# Designing a minibinder against a bacterial cyclase

The surface that the binder covered on this bacterial cyclase consisted of a helical stretch, a loop rich in glycine and proline, and the strand that follows. It offered nonpolar patches, long arginine side chains and exposed backbone groups able to form hydrogen bonds.

Target sequence: MTPPLRHGAGGSVVRLMMRHPVADYDAWRRADDALDSERRRMGALSHAVYQSLDDPQDITVEIGFATAHAARAFAGSPHLRERMAAAGVAGPPEIWLVTER

Starting binder, 67 residues: MKTRAERELDEAMEHARRNFQPDPSTPAGRRFYDELDADLRRRLPEGLSFVTFLNIAMRYYWEYLKE

Backbone model:
């Protein structure tokens, strides 16, 4: 997993990390890309996808937000959870919130 | 009289009912609530942050969806 290239750009923001399996990466990625407008409407300032070198189905998504409140609202959204399942997320996501130090 | 930890658990279970909404009249839905309650109760000494609750509830919810 490669850290973001831009050091400090998200230093004042919160990042939501979500790790989950996908069964079909290409199908999932198309559906995930299609959610970009909706993520931005919910406050997302950035979005990056990381694929495990050891397991191509092991995906981590990084989403930046201006505040912890926005990140929590996004992470807890029932609508987003439904869209993730429809996109082909194949198991429960693991979620954590971080800030760059 | 409820302790702080008992109030936290009650609030977490209420949140699960509102936000995940498995059907408690089915065996799978009852299992979701029973297992979530038991798991969260074991974690009360550590505390129930939003992220901790969400990660645990997500695991039981995905099991529920497999029904």

All structures and outcomes here were computed, and none was tested at the bench.

At the start, binder N19 and F20 in helix 1 met target R81. Along binder helix 3, F50 lay against target R72, V51 against L97, and L54 against A75 and I95, while N55 hydrogen-bonded to the I95 backbone. Further along, binder M58, R59, Y61 and W62 covered target R81, A85 and the loop from V89 to P93.

Mutations always refer to the binder. Each variant was made from the best design so far, the baseline, and compared with it.

## F20->N, F50->H and Y61->I

Predicted affinity was far lower with F20->N, F50->H and Y61->I. Each removed a benzene-type ring from a target arginine: F20 and Y61 had rested on R81, and F50 on R72. Such rings suit arginine's flat, charged end and its hydrocarbon stem, so their loss may have mattered. No reliable pose emerged to separate the effects.

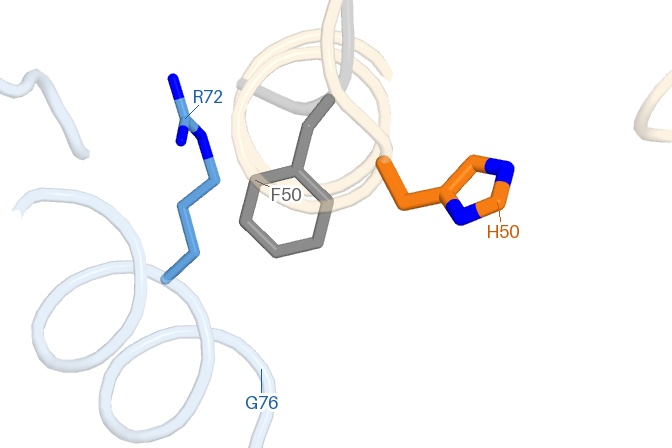
F50->H near target R72 and G76, overlaid on the earlier pose, with the old side chain gray, the new one orange and target residues blue. Throughout, dashed lines are the polar contacts of just the one model drawn; the text goes by what most predictions agree on, which may be fewer bonds.

## F20->Q, F50->M and M58->L

The calculation disfavored F20->Q, F50->M and M58->L. Q20 lost the ring's contact with target R81, and L58 traded R81 for M84 while keeping P93. M50 reached target A75 as well as R72. The binder shifted, making new contacts through Q21 and P24 but losing N19's backbone hydrogen bond to R81. Loosening the hold on that arginine was a plausible cause.

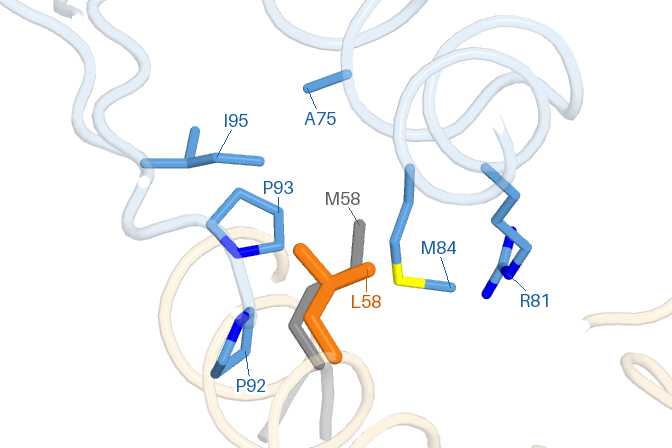
M58->L among target A75, R81, M84 and P93.

## M58->W and Y61->D

Together, M58->W and Y61->D were predicted to weaken binding. The larger W58 added target L80 and M84 to methionine's contacts with R81 and P93, and D61 replaced tyrosine's packing on R81 with a salt bridge. An exposed salt bridge competes with water and may have been a poor exchange for the ring, though neither mutation was isolated.

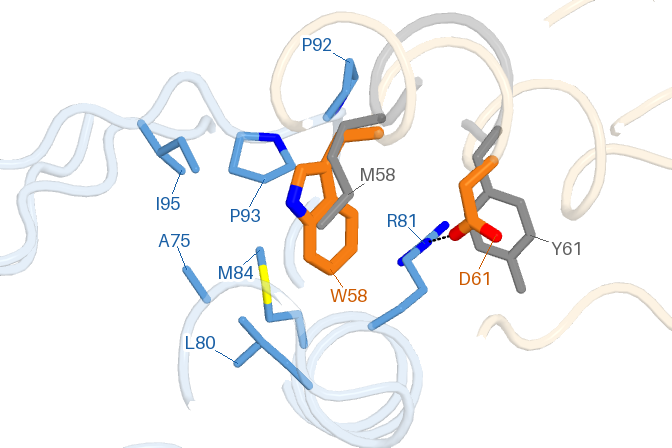
M58->W and Y61->D beside target L80, R81, M84 and P93.

## R59->W and W62->H

R59->W with W62->H underperformed badly in silico. Binder R59 had leaned on target P92, and W62 had spread across A85 and the V89 to P93 loop. A smaller, more polar histidine might cover that loop poorly, or tryptophan might crowd position 59. The model could not place the binder confidently, leaving both explanations open.

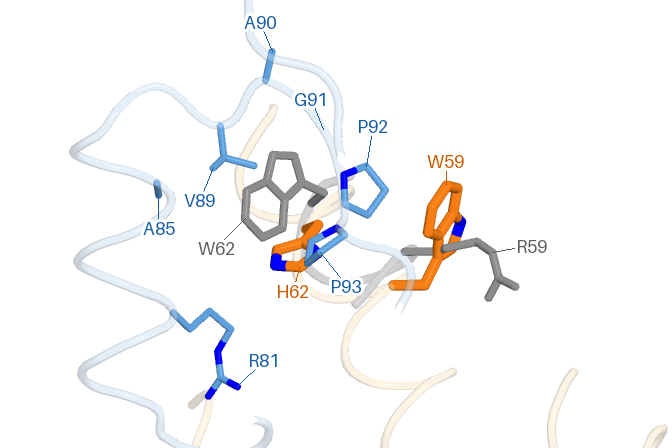
R59->W and W62->H overlaid on the earlier pose, near target A85 and V89 to P93.

## N55->M

On its own, N55->M lowered predicted affinity. Asparagine had both touched target I95 and hydrogen-bonded to its backbone. Methionine lay against E94 instead, and binder W62 slipped off A85 and P93. An exposed strand backbone appeared to need a close-fitting polar partner, a role methionine could not fill.

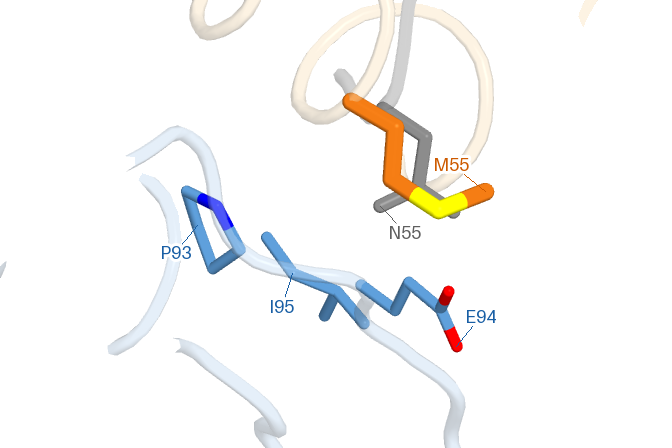
N55->M beside target P93, E94 and I95.

## L54->Q and M58->H

The pair L54->Q and M58->H was predicted to be tolerated, without improving on the baseline. Q54 kept target I95 but lost A75, while H58 kept P93 but lost R81. Elsewhere, binder F50 picked up A75 and N19 reached P78, which may have offset these and other packing losses.

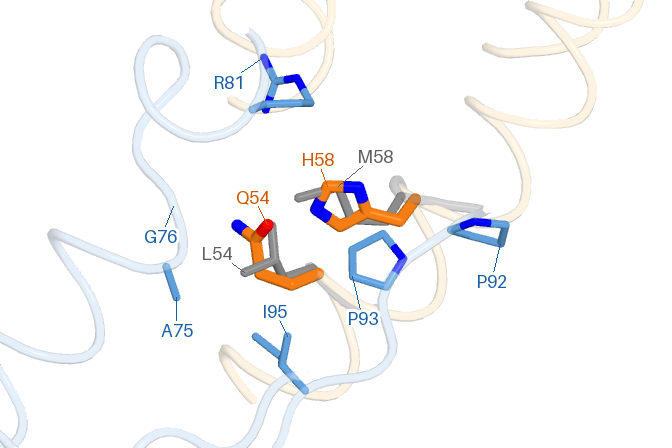
L54->Q and M58->H near target A75, R81, P93 and I95.

## F20->I, N55->K and M58->N

Combining F20->I, N55->K and M58->N was predicted to be severely damaging. These mutations removed a ring from target R81, replaced the amide bonded to I95, and put a short polar group where methionine had met R81 and P93. Several supports probably failed together, but the pose was too uncertain to say how.

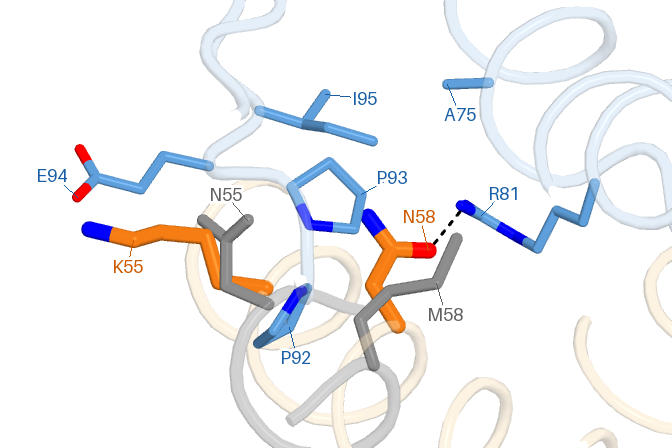
N55->K and M58->N near target R81, P93, E94 and I95.

## W62->F

W62->F left predicted affinity about the same. Phenylalanine gave up target A85 and A90 but still covered V89, G91, P92 and P93, and binder helix 1 gained contacts with G76, P78 and R81. A smaller nonpolar ring seemed sufficient for this loop, since glycine and proline offer surfaces that aromatic faces can stack against. The baseline kept W62.

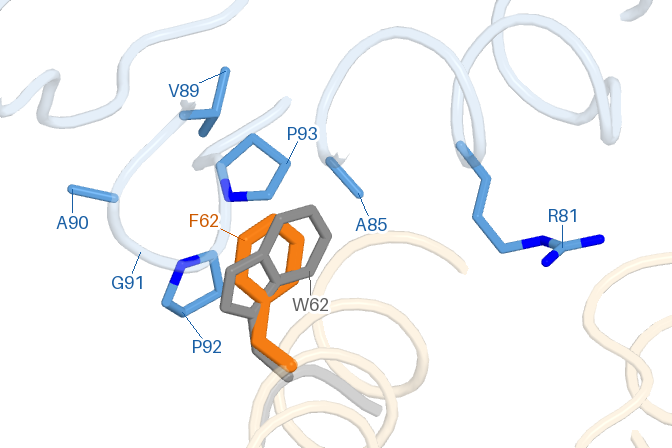
W62->F against target V89, G91, P92 and P93.

## F50->W

The calculation favored F50->W, and it became the baseline. Tryptophan kept phenylalanine's contact with target R72 and extended to A75. Binder N19 also gained hydrogen bonds to R81 and the G76 backbone. The broader ring probably covered the target helix better and may have helped seat binder helix 1.

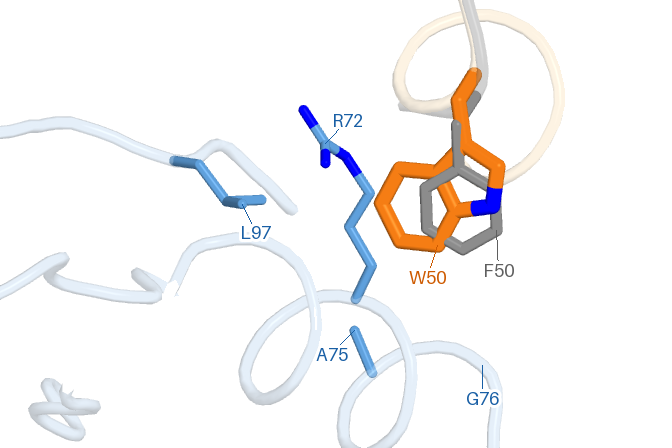
F50->W near target R72, A75, G76 and L97.

## H15->Q, N19->Q and M58->W

H15->Q, N19->Q and M58->W outperformed the baseline in silico, and all were carried forward. H15 had made no lasting contact, whereas Q15 hydrogen-bonded to the target G76 backbone. The longer Q19 bonded to the A75 backbone in place of G76, touched G76 and S77, and kept the backbone bond to R81. W58 exchanged target I95 for M84 while retaining R81 and P93.

Glutamine's reach and tryptophan's breadth both plausibly suited this surface, but the credit could not be divided. W58 had also appeared in the disfavored variant with D61, so it did not guarantee a gain.

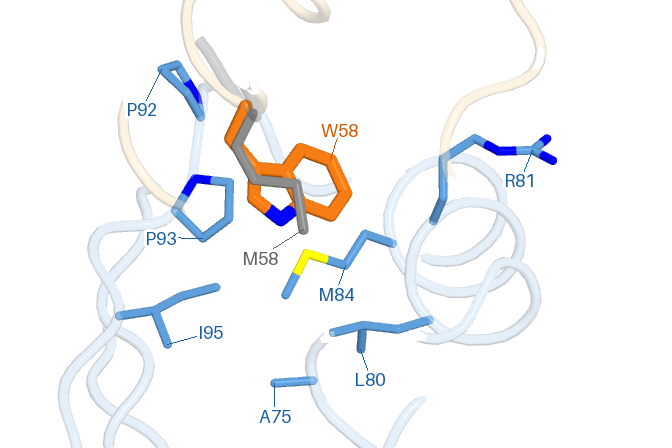
M58->W among target R81, M84, P93 and I95.

## P22->I and D37->Y

P22->I with D37->Y made little difference to predicted binding. Position 22 lay in a binder loop and position 37 in helix 2, and neither engaged the target before or after. The added nonpolar surface had no partner, and the pair was not kept.

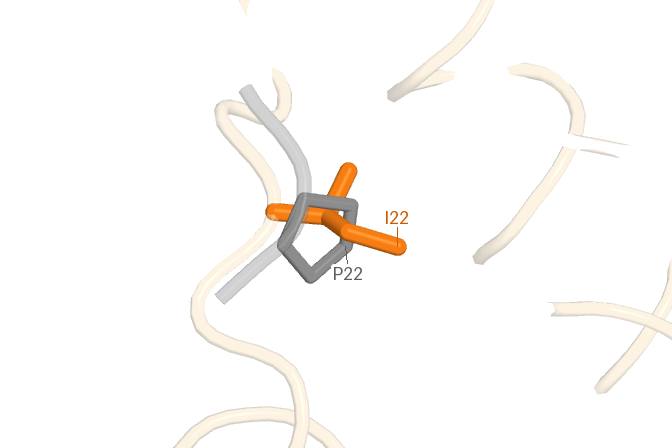
P22->I, with no target residue close enough to draw.

## N55->S

N55->S was predicted to weaken binding. Serine preserved the hydrogen bond to the target I95 backbone but lost asparagine's packing against that residue. Taken with N55->M, this suggested that the hydrogen bond was only part of the job: the side chain also needed the size and shape to lie against I95.

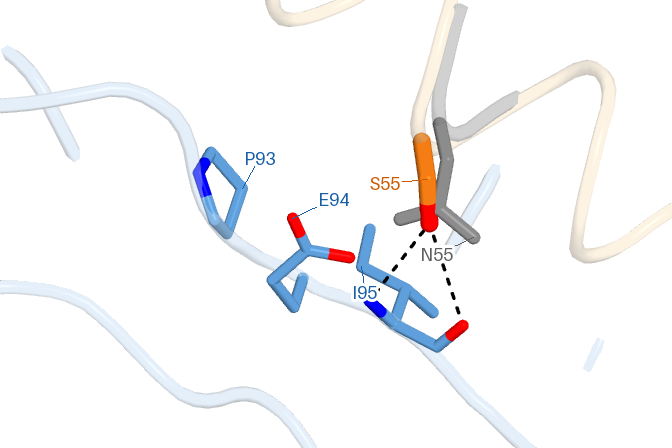
N55->S beside target P93, E94 and I95.

## L54->M

Predicted affinity held steady with L54->M. Methionine retained target I95 but lost leucine's contact with A75, while binder W50 gained I95. Swapping one medium-sized nonpolar side chain for another apparently redistributed the packing without improving it, and L54 stayed.

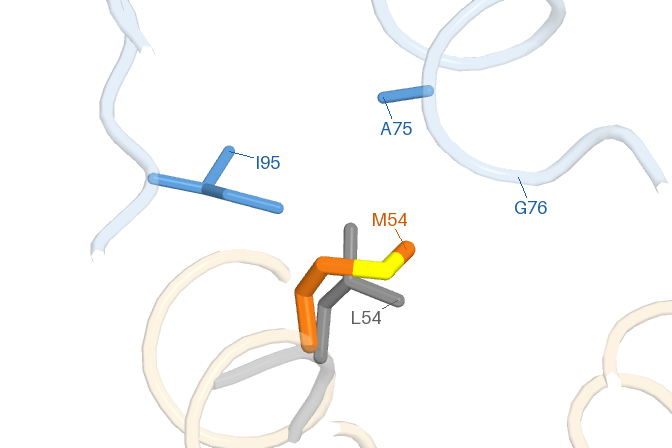
L54->M near target A75, G76 and I95.

## Q19->R and L54->M

Q19->R with L54->M underperformed in silico. R19 bonded to the target G76 backbone instead of A75 and lost S77, while Q15 lost its own bond to G76. M54 left I95 and only grazed A75 and G76. Since L54->M alone had been neutral, arginine was the likelier cause, by itself or in combination. Its length and positive charge may have fitted poorly near target R81.

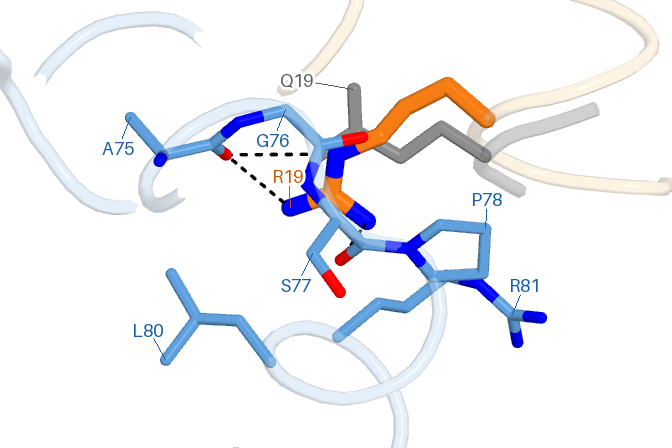
Q19->R near target A75, G76, S77 and R81.

## V51->A and F53->R

V51->A and F53->R, both in helix 3, were predicted to be advantageous and entered the baseline. V51 had by then been resting on target W96, whereas A51 just brushed I95. Position 53 had no stable target contact as either residue. Binder N55 gained E94, and Q15 lost its bond to G76. A smaller residue at 51 may have let the helix settle against the strand, but the contacts did not clearly explain the gain.

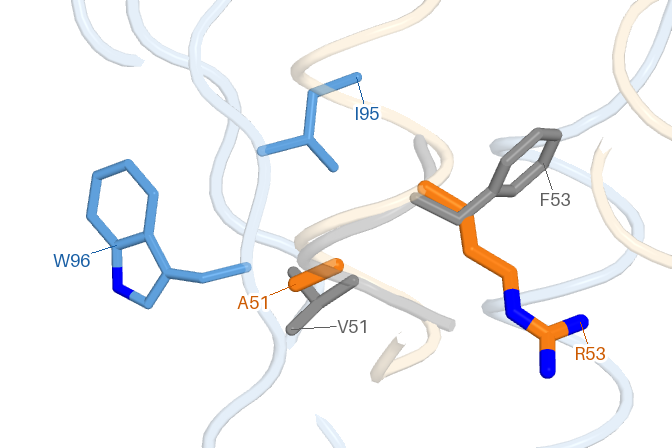
V51->A and F53->R, with target I95 and W96.

## T52->E and E63->A

The calculation was indifferent to T52->E with E63->A, which were not adopted. They moved a negative charge along helix 3, between positions that made no sustained contact with the target before or after. Binder Q15 regained its bond to target G76 without a predicted benefit.

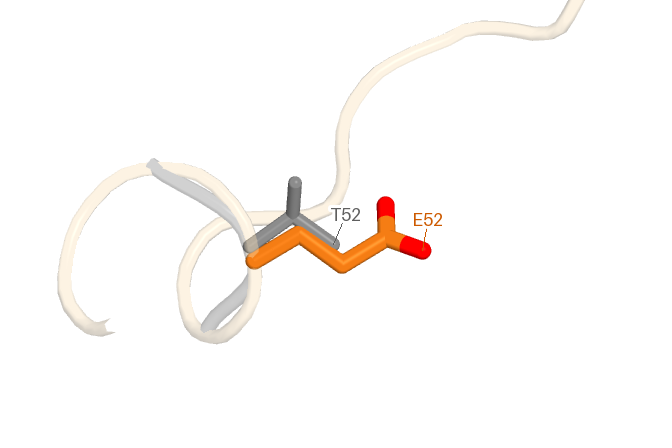
T52->E, with no target residue in drawing range.

## A28->K

A28->K neither strengthened nor weakened predicted binding appreciably, so alanine stayed. Both side chains sat in helix 2, clear of the target. The bond from binder Q15 to target G76 reappeared here too, suggesting that it formed easily and contributed little.

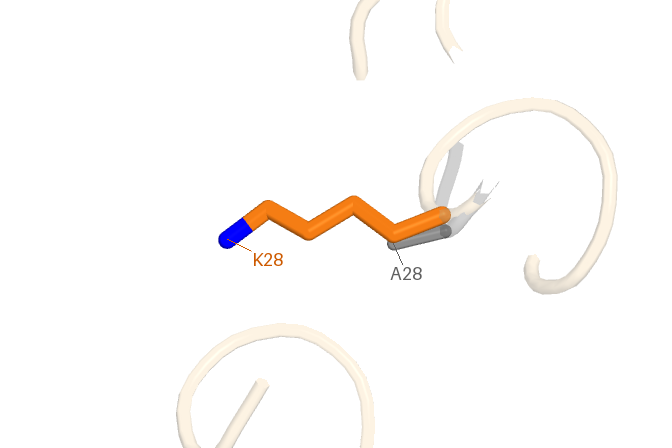
A28->K, with no target residue near enough to show.

## P45->D

P45->D was predicted to be tolerated, with no gain, and was not retained. Replacing proline in helix 2 added a charge and freed the backbone, but neither residue made a lasting contact with the target.

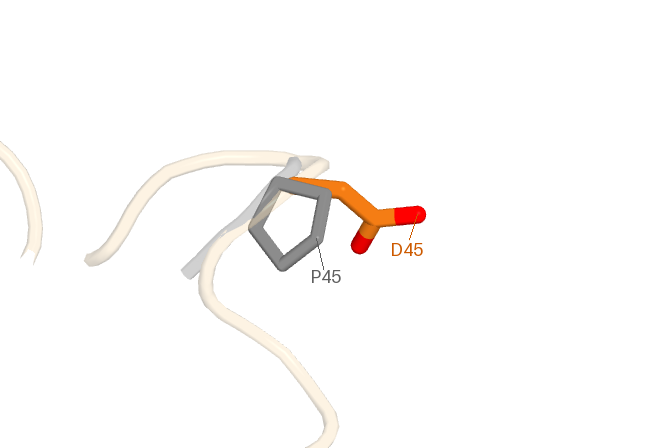
P45->D, with no target residue nearby to draw.

## The resulting design

The best design carried H15->Q, N19->Q, F50->W, V51->A, F53->R and M58->W. It far outperformed the starting binder in silico, and its interface was modelled with confidence.

Final binder: MKTRAERELDEAMEQARRQFQPDPSTPAGRRFYDELDADLRRRLPEGLSWATRLNIAWRYYWEYLKE

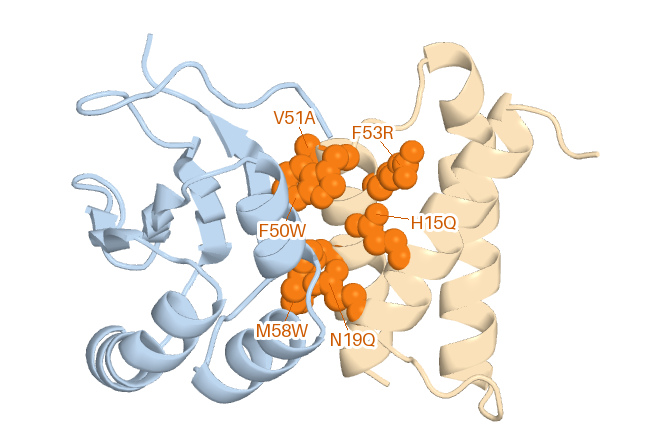
The final complex, with the target pale blue, the binder pale orange and side chains that differ from the start as orange spheres.

## What this target wants from a binder

The predictions favored broad aromatic side chains along binder helix 3. Tryptophan at 50, over target R72, A75 and L97, was the only gain traced to a single mutation. W58 covered target R81, M84 and P93, though its gain was shared with other mutations. Position 62 accepted tryptophan or phenylalanine over the glycine and proline loop, with binder R59 alongside on target P92. Binder F20 and Y61 lay on target R81, and every variant replacing either was disfavored, although each included other mutations.

At the exposed target backbone, the calculation preferred well-fitted amides. Asparagine at binder position 55 both bonded to and lay against target I95, and it outperformed serine and methionine. Glutamine at 19 reached the backbone of target A75 and S77. Position 54 was more forgiving, with leucine or methionine serving, and alanine at 51 was favored together with arginine at 53.

The predictions argued against stripping rings from the target's arginines, replacing N55, or putting arginine at 19. They showed no reward for the mutations tried at binder positions 22, 28, 37, 45, 52 and 63, away from the interface. An added salt bridge or hydrogen bond did not ensure higher predicted affinity; the favored design paired its hydrogen bonds with close packing.